# A nanobody against a haloacid dehalogenase-like hydrolase

One helical threonine stood out on this target, a haloacid dehalogenase-like hydrolase from the Terrabacteria group: the starting nanobody surrounded it with aromatic side chains and hydrogen-bonded to its backbone. All structures and binding outcomes here were predicted by computer, and none was measured.

Target sequence, possibly a single domain: MKKYILFDHDGVLVDTEFWYYKAGERALADIGFTLDKDQYLRDMTQSLGTWSQARAAGIDEQTISKQREVRNVYYQEYLRTEAIEIEGVVEALAELSKYVRMPS

Starting nanobody: QVQLQESGGGLVQAGGSLRLSCAASGYSIIGYIVGWYRQAPGKEREFVAAIFTSGSTEYADSVKGRFTISRDNAKNTVYLQMNSLKPEDTAVYYCAALDLISETWRYWGQGTQVTVSS

Predicted complex (target, then binder):
């Protein structure tokens, strides 16, 4: 799997870690859960992922699974709106689309 | 795919210091969350420290105040400064990079042995 630092069209680096966090924050906010950033960072180092706080708060796994799919959609959306068209961006979006379930 | 290589391990007396290096190749380290794990014989691998792309750091409680993780982007290298070493710090130390999509430490170095004698 490839990981990229994406650039906007002004040449500024796009921090994929930041937008991945923002996508998770948004997906959890949709179900009324406020993601704590400091705990999120600790959870990531422990391979507990984005959803451990919600799980600890009693949110069920089926809700978490749905919001994981929603997070992937938001992340792809942020990458498109915050990135410029460059060689690495196309490859990153193509890799991400393999994991996103499109609603229809 | 990022390739990681540790160096700087060795034998040191209790109370001493070592600095481990994790040199990355293939990709820039600035785009990765990089961390250190360690594994003593017969024990599970345990988290030691991590540095995020923002520069924020996290440490295991057992090493807080003694170990410092840092990054030199120009050298594409992450360091672990280990001070006040204790015999229980004896382990193979592994550098790792986190795969953001899977949310797991997917890329690992080969490890470097640290031995702290009493």
């Amino acid at each position: 799997m490839k990981k990229y630092i994406l650039f906007d069209h002004d040449g500024v680096l796009v921090d994929t870690e930041f937008w991945y966090y923002k996508a998770g924050e948004r997906a959890l906010a949709d179900i009324g859960f406020t993601l704590d950033k400091d705990q999120y960072l600790r959870d990531m180092t422990q391979s507990l992922g984005t959803w451990s706080q919600a799980r600890a708060a009693g949110i069920d796994e089926q809700t978490i699974s749905k919001q994981r799919e929603v997070r992937n959609v938001y992340y792809q959306e942020y990458l498109r709106t915050e990135a410029i068209e460059i060689e690495g961006v196309v490859e990153a979006l193509a890799e991400l689309s393999k994991y996103v379930r499109m609603p229809s | 795919q990022v390739q990681l290589q540790e160096s700087g391990g060795g034998l040191v007396q209790a109370g001493g210091s070592l600095r481990l290096s994790c040199a990355a190749s293939g990709y820039s380290i600035i785009g990765y969350i990089v961390g250190w794990y360690r594994q003593a014989p017969g024990k599970e691998r345990e988290f030691v420290a991590a540095i995020f792309t923002s520069g924020s750091t996290e440490y295991a409680d057992s090493v807080k105040g003694r170990f410092t993780i840092s990054r030199d982007n120009a050298k594409n290298t992450v360091y672990l400064q280990m001070n006040s070493l204790k015999p229980e710090d004896t382990a193979v130390y592994y550098c790792a990079a986190l795969d953001l999509i899977s949310e797991t430490w997917r890329y690992w170095g080969q490890g470097t042995q640290v031995t702290v004698s009493s």

Numbering runs sequentially along each chain, without an antibody scheme. That threonine, target Thr45, met binder Tyr37, Phe47, Ala50, Phe52, Glu58 and Trp105. In CDR3, binder Glu103 hydrogen-bonded to target Tyr20 and Thr50 and formed a salt bridge with Arg71. Each trial edited the best binder so far, called the baseline.

## CDR2 and the Thr45 helix

Trial 1 put serine in place of Ala50 in CDR2 and isoleucine in place of Asp99 in CDR3. Predicted binding was weaker. Ala50 had rested against target Thr45, while Asp99 had no steady partner. A hydroxyl may have suited that snug spot poorly, but the variant could not be placed reliably, and neither edit was tested alone.

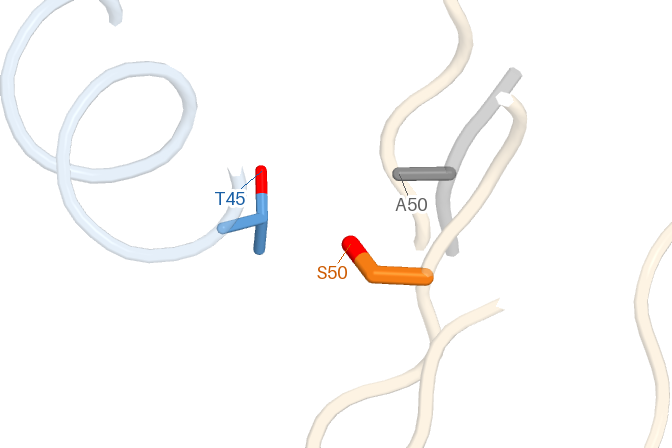
Serine (orange) in place of Ala50 (gray), beside target Thr45 (blue). Only one of the repeated predictions is pictured each time, with dashes for its possible hydrogen bonds; the discussion ignores those that don't recur across predictions.

With leucine in place of Phe52 and aspartate in place of Ile101, trial 2 reduced predicted binding. Phe52 had spanned target Glu17, Leu41 and Thr45, and Ile101 had touched target Met1. The new pose was uncertain, though either edit could have cost nonpolar contact.

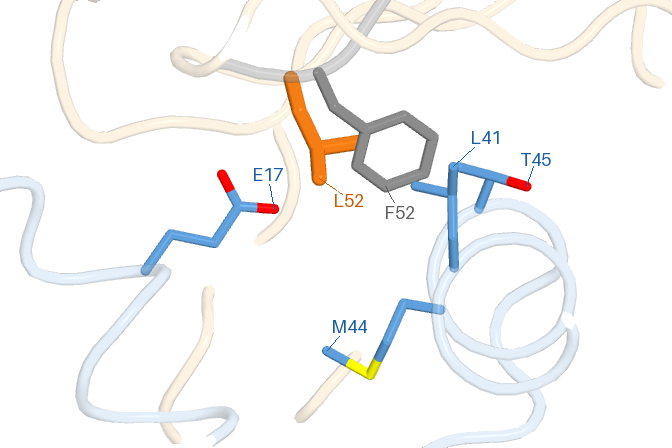
Leucine in place of Phe52, with target Glu17, Leu41, Met44 and Thr45.

## CDR1 and the edge of the site

Trial 3, phenylalanine in place of Tyr32, left predicted binding essentially unchanged. The tyrosine had leaned on target Lys3, whereas phenylalanine found no lasting contact, suggesting that this contact mattered little.

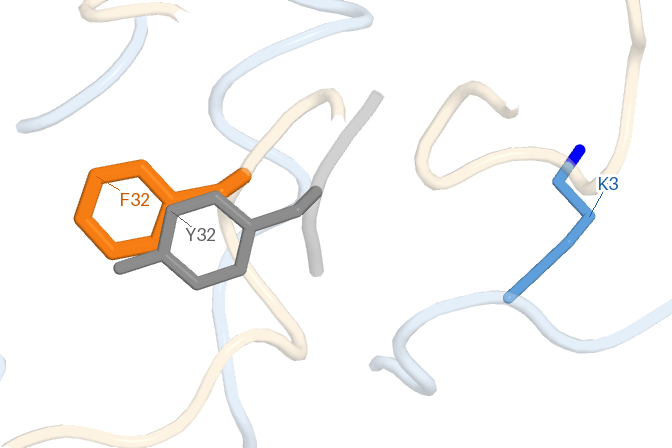
Phenylalanine in place of Tyr32, near target Lys3.

Trial 4 combined tyrosine in place of Ile30, histidine in place of Ile33, tyrosine in place of Glu58 and isoleucine in place of Tyr107. The predicted effect was negative. Ile33 had touched target Glu17, and Glu58 had lain against target Arg42 and Thr45; the other two lacked steady contacts. Removing an acid beside Arg42 may have hurt, but no dependable pose emerged to support this.

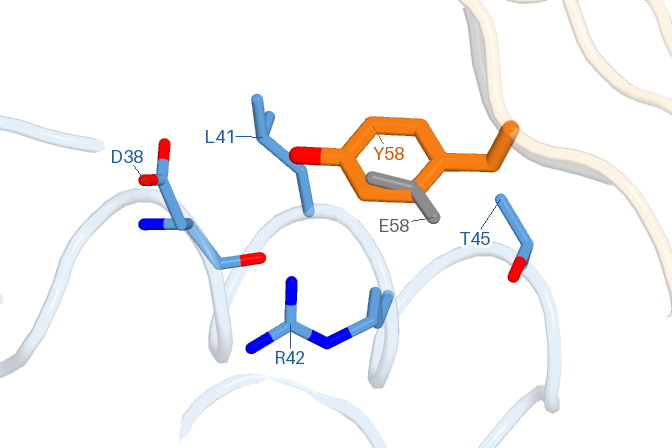
Tyrosine in place of Glu58, overlaid on the earlier pose, with target Leu41, Arg42 and Thr45.

Arginine in place of Tyr32 had a roughly neutral predicted effect in trial 5. The contact with target Lys3 again disappeared, while binder Leu100 gained one with target Glu17. The starting design remained the baseline.

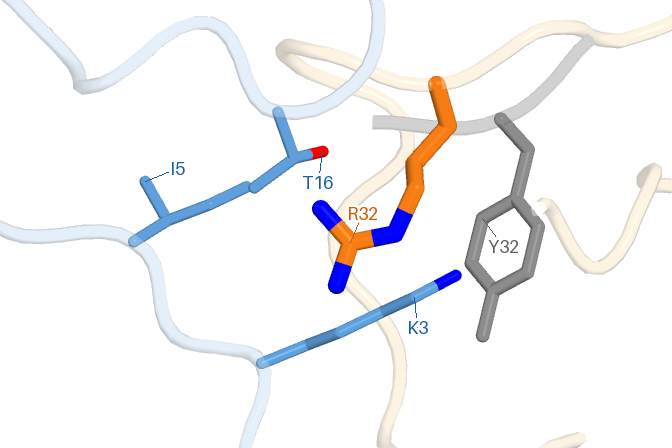
Arginine in place of Tyr32, with target Lys3, Ile5 and Thr16.

## Around target Asp15, Ser47 and Tyr20

Trial 6 introduced arginine in place of Ser54 in CDR2 and aspartate in place of Thr104 in CDR3. The modelled interaction got stronger. Where Ser54 had lacked a partner, arginine lay against target Phe18 and formed a salt bridge with Asp15. Aspartate, a good acceptor, turned a glancing contact with target Ser47 into a hydrogen bond, and binder Leu100 also reached target Glu17. Either edit could explain the gain, and both entered the baseline.

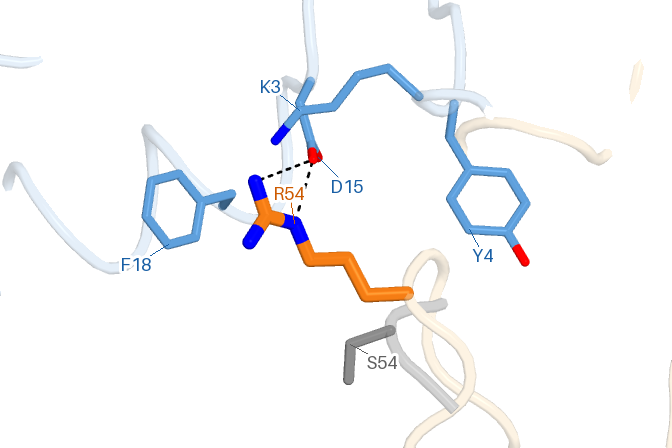
Arginine in place of Ser54, with target Asp15 and Phe18.

Trial 7 carried valine in place of Ile30, threonine in place of Arg54, asparagine in place of Asp104 and aspartate in place of Trp105. Predicted binding was much weaker. The edits altered both new polar contacts' side chains and removed the indole that had covered target Thr45 and bonded to its backbone. Any of these could have mattered, and the resulting pose was unclear.

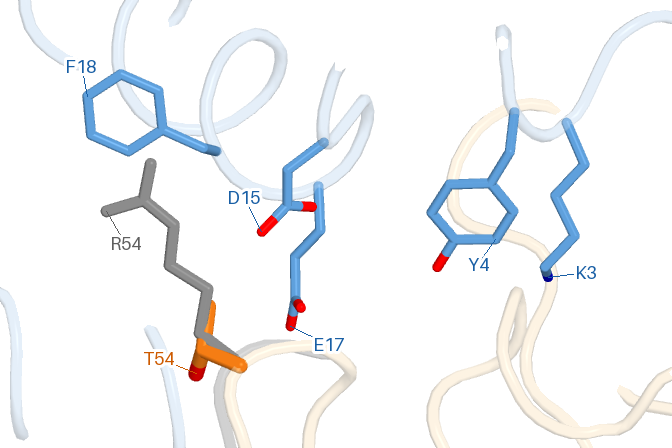
Threonine in place of Arg54, with target Asp15, Glu17 and Phe18.

In trial 8, histidine in place of Ile30, aspartate in place of Ile33, phenylalanine in place of Leu100 and serine in place of Glu103 greatly reduced predicted binding. Leu100 had fitted against target Thr16, Glu17 and Tyr20. No trustworthy pose resulted, but serine was probably too short to replace Glu103's polar network, and Asp33 may have repelled target Glu17.

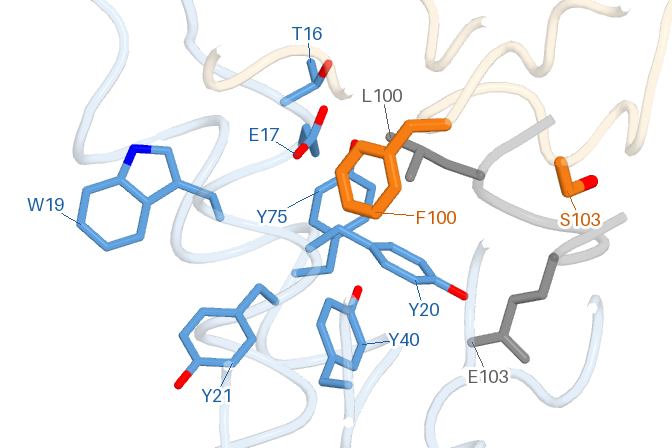
Phenylalanine in place of Leu100 and serine in place of Glu103, overlaid on the earlier pose near target Thr16, Glu17 and Tyr20.

Trial 9 used tryptophan in place of Tyr27, leucine in place of Arg54, isoleucine in place of Leu100 and tyrosine in place of Asp104. The predicted effect was strongly negative. Tyr27 had made no stable contact, so the likelier causes were the lost charge beside target Asp15 or the altered shapes beside Tyr20 and Ser47. The new contacts could not be established.

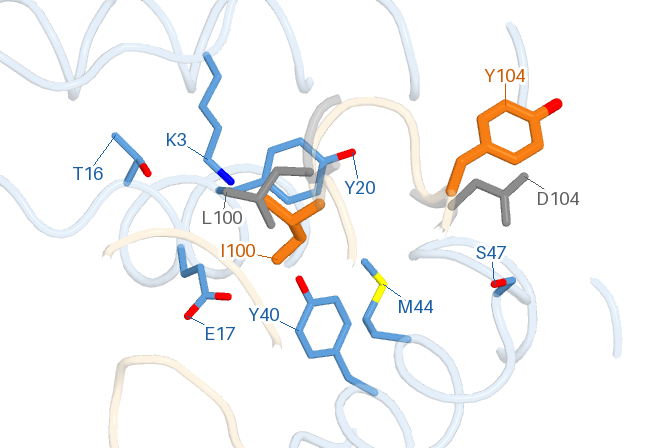
Isoleucine in place of Leu100 and tyrosine in place of Asp104, with target Glu17, Tyr20 and Ser47.

Trial 10 set aspartate in place of Tyr27, isoleucine in place of Phe52, serine in place of Arg54 and glycine in place of Leu100. The modelled interaction got far weaker. Its geometry was unresolved, but shrinking binder residues 52 and 100 plausibly uncovered the target surface around Glu17, Tyr20 and Leu41.

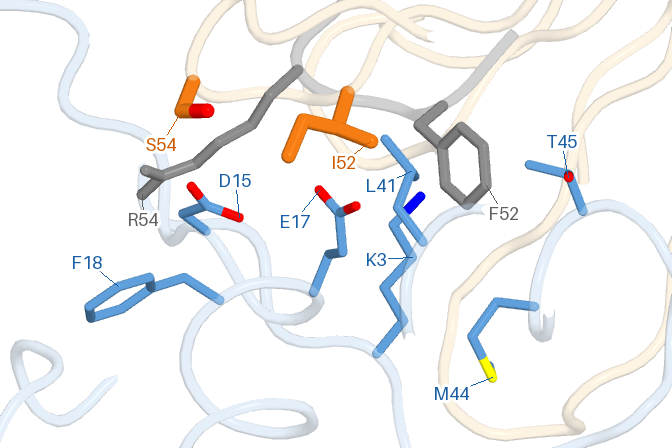
Isoleucine in place of Phe52 and serine in place of Arg54, with target Asp15, Glu17, Leu41 and Thr45.

Tyrosine in place of Arg54, the sole edit of trial 11, made predicted binding weaker. Tyrosine could not keep the salt bridge to target Asp15. With the pose in doubt, the cost may have come from losing the charge or from accommodating a rigid ring.

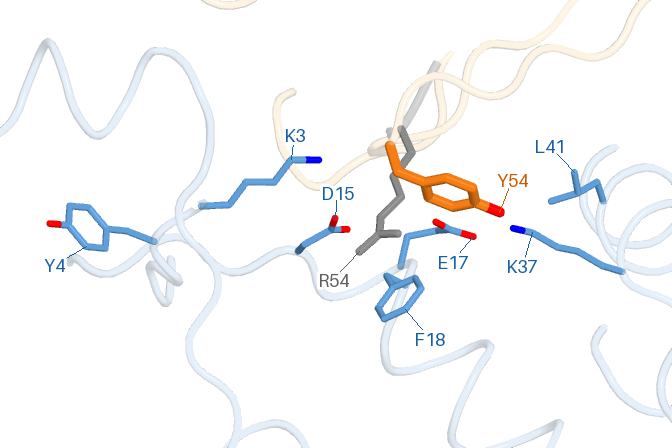
Tyrosine in place of Arg54, with target Asp15, Glu17 and Phe18.

Trial 12 put methionine in place of Ile101 in CDR3, and predicted binding improved. In the baseline, isoleucine had only grazed target Tyr20 and Tyr75, whereas methionine settled against both. Its longer, unbranched chain and polarizable sulfur probably suited these rings. Met101 was carried forward.

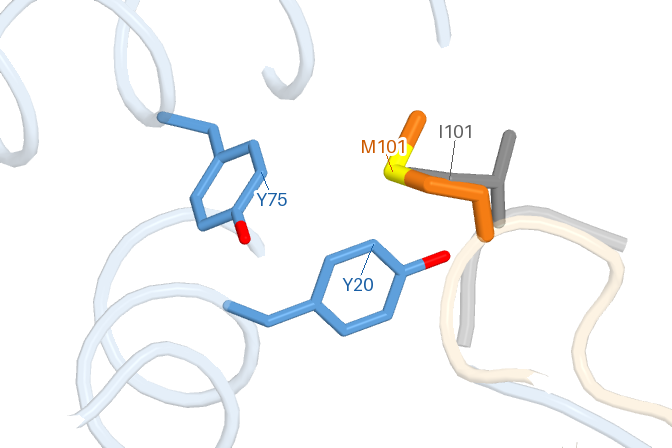
Methionine in place of Ile101, with target Tyr20 and Tyr75.

## The surface between target Glu17 and Met44

Trial 13 brought lysine in place of Ser28, valine in place of Ile33, leucine in place of Phe52 and phenylalanine in place of Leu98. Predicted binding was sharply reduced. Ser28 had no regular partner, Ile33 had met target Glu17, and Leu98 had met target Met44. The variant had no reliable placement, but it echoed trials 2 and 10 in losing the ring at position 52.

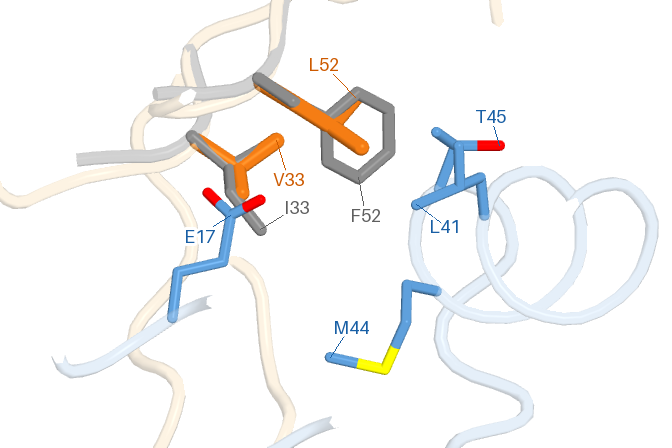
Leucine in place of Phe52 and valine in place of Ile33, overlaid on the earlier pose with target Glu17, Leu41, Met44 and Thr45.

Trial 14 brought alanine in place of Ile33, tryptophan in place of Phe52, serine in place of Arg54 and alanine in place of Ser102. Predicted binding was much stronger. Tryptophan kept the contacts with target Glu17, Leu41 and Thr45 and added Met44. Ala33 and Ser54 only brushed Glu17, the salt bridge to Asp15 was gone, and residue 102 still had no steady partner.

The pose also shifted: binder Trp105 moved its hydrogen bond from the backbone of target Thr45 to that of Met44, and binder Glu58 lost contact with target Leu41. The broader ring, perhaps given room by Ala33, was a plausible cause, although no variant isolated it. All four edits joined the baseline.

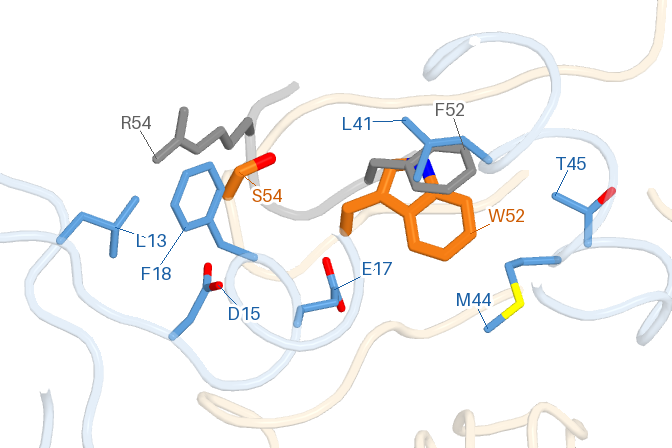
Tryptophan in place of Phe52 and serine in place of Arg54, with target Asp15, Glu17, Leu41, Met44 and Thr45.

## CDR3 against target Tyr20

Trial 15 tried asparagine in place of Ser54, lysine in place of Leu100, aspartate in place of Glu103 and threonine in place of Asp104. The predicted effect was large and negative. Lysine put a charge where leucine had made close contact, the shorter acid may have fallen short of target Thr50 and Arg71, and threonine had earlier hardly reached target Ser47. Without a credible pose, these explanations stayed tentative.

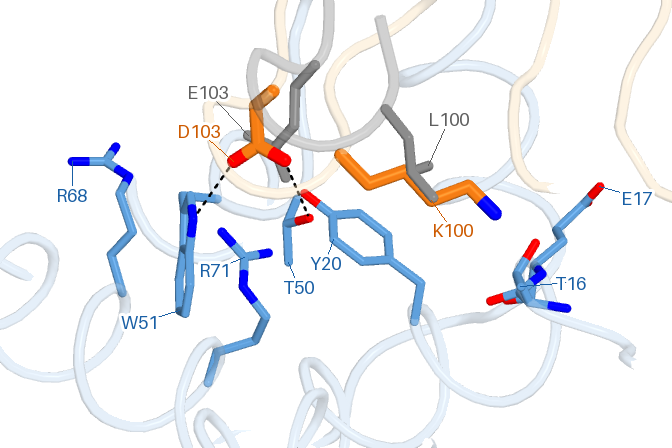
Aspartate in place of Glu103 and lysine in place of Leu100, with target Glu17, Tyr20, Thr50 and Arg71.

With proline in place of Leu100 in trial 16, the modelled interaction got much weaker. Proline touched the same target residues, Thr16, Glu17 and Tyr20, so its own contacts did not explain the drop. However, the pose shifted, and although binder Thr53 gained contact with target Asp15, binder Glu103 lost its hydrogen bond to target Tyr20. Proline's constrained backbone may have distorted the loop.

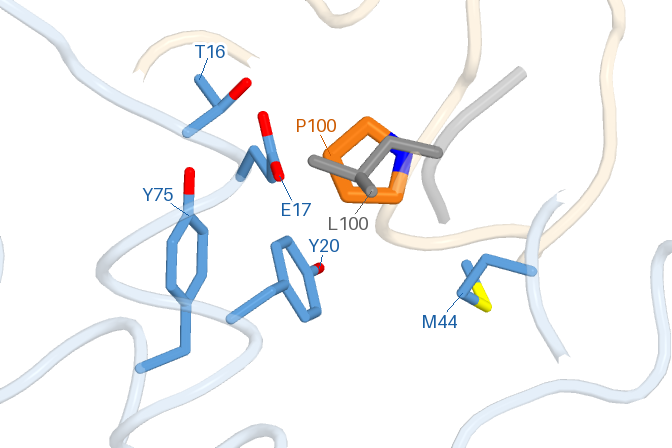
Proline in place of Leu100, with target Thr16, Glu17 and Tyr20.

## The whole interface

The best design came from trial 14, with predicted binding far stronger than at the start and a confidently modelled interface. It differed from the starting nanobody by Ala33, Trp52, Met101, Ala102 and Asp104.

Final nanobody: QVQLQESGGGLVQAGGSLRLSCAASGYSIIGYAVGWYRQAPGKEREFVAAIWTSGSTEYADSVKGRFTISRDNAKNTVYLQMNSLKPEDTAVYYCAALDLMAEDWRYWGQGTQVTVSS

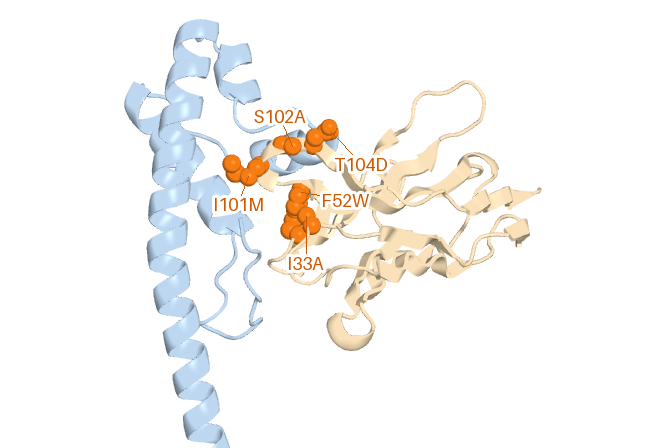
The final complex, with the target pale blue, the binder pale orange and side chains that differ from the start as orange spheres.

The predictions favored aromatic cover for target Met44 and Thr45, supplied by a broad ring at binder position 52 alongside Tyr37, Phe47 and Trp105. Around target Tyr20, they favored leucine at 100, a flexible methionine at 101, and a glutamate at 103 long enough to reach target Thr50 and Arg71. Aspartate at 104 offered target Ser47 an acceptor. Among these preferences, only those at 100 and 101 rested on single edits.

Binder position 32 tolerated both replacements, and the salt bridge from 54 was dispensable in the final combination. The predictions argued against proline at 100 and tyrosine at 54 and, less directly, against aliphatic residues at 52, shorter side chains at 103 and loss of the ring at 105.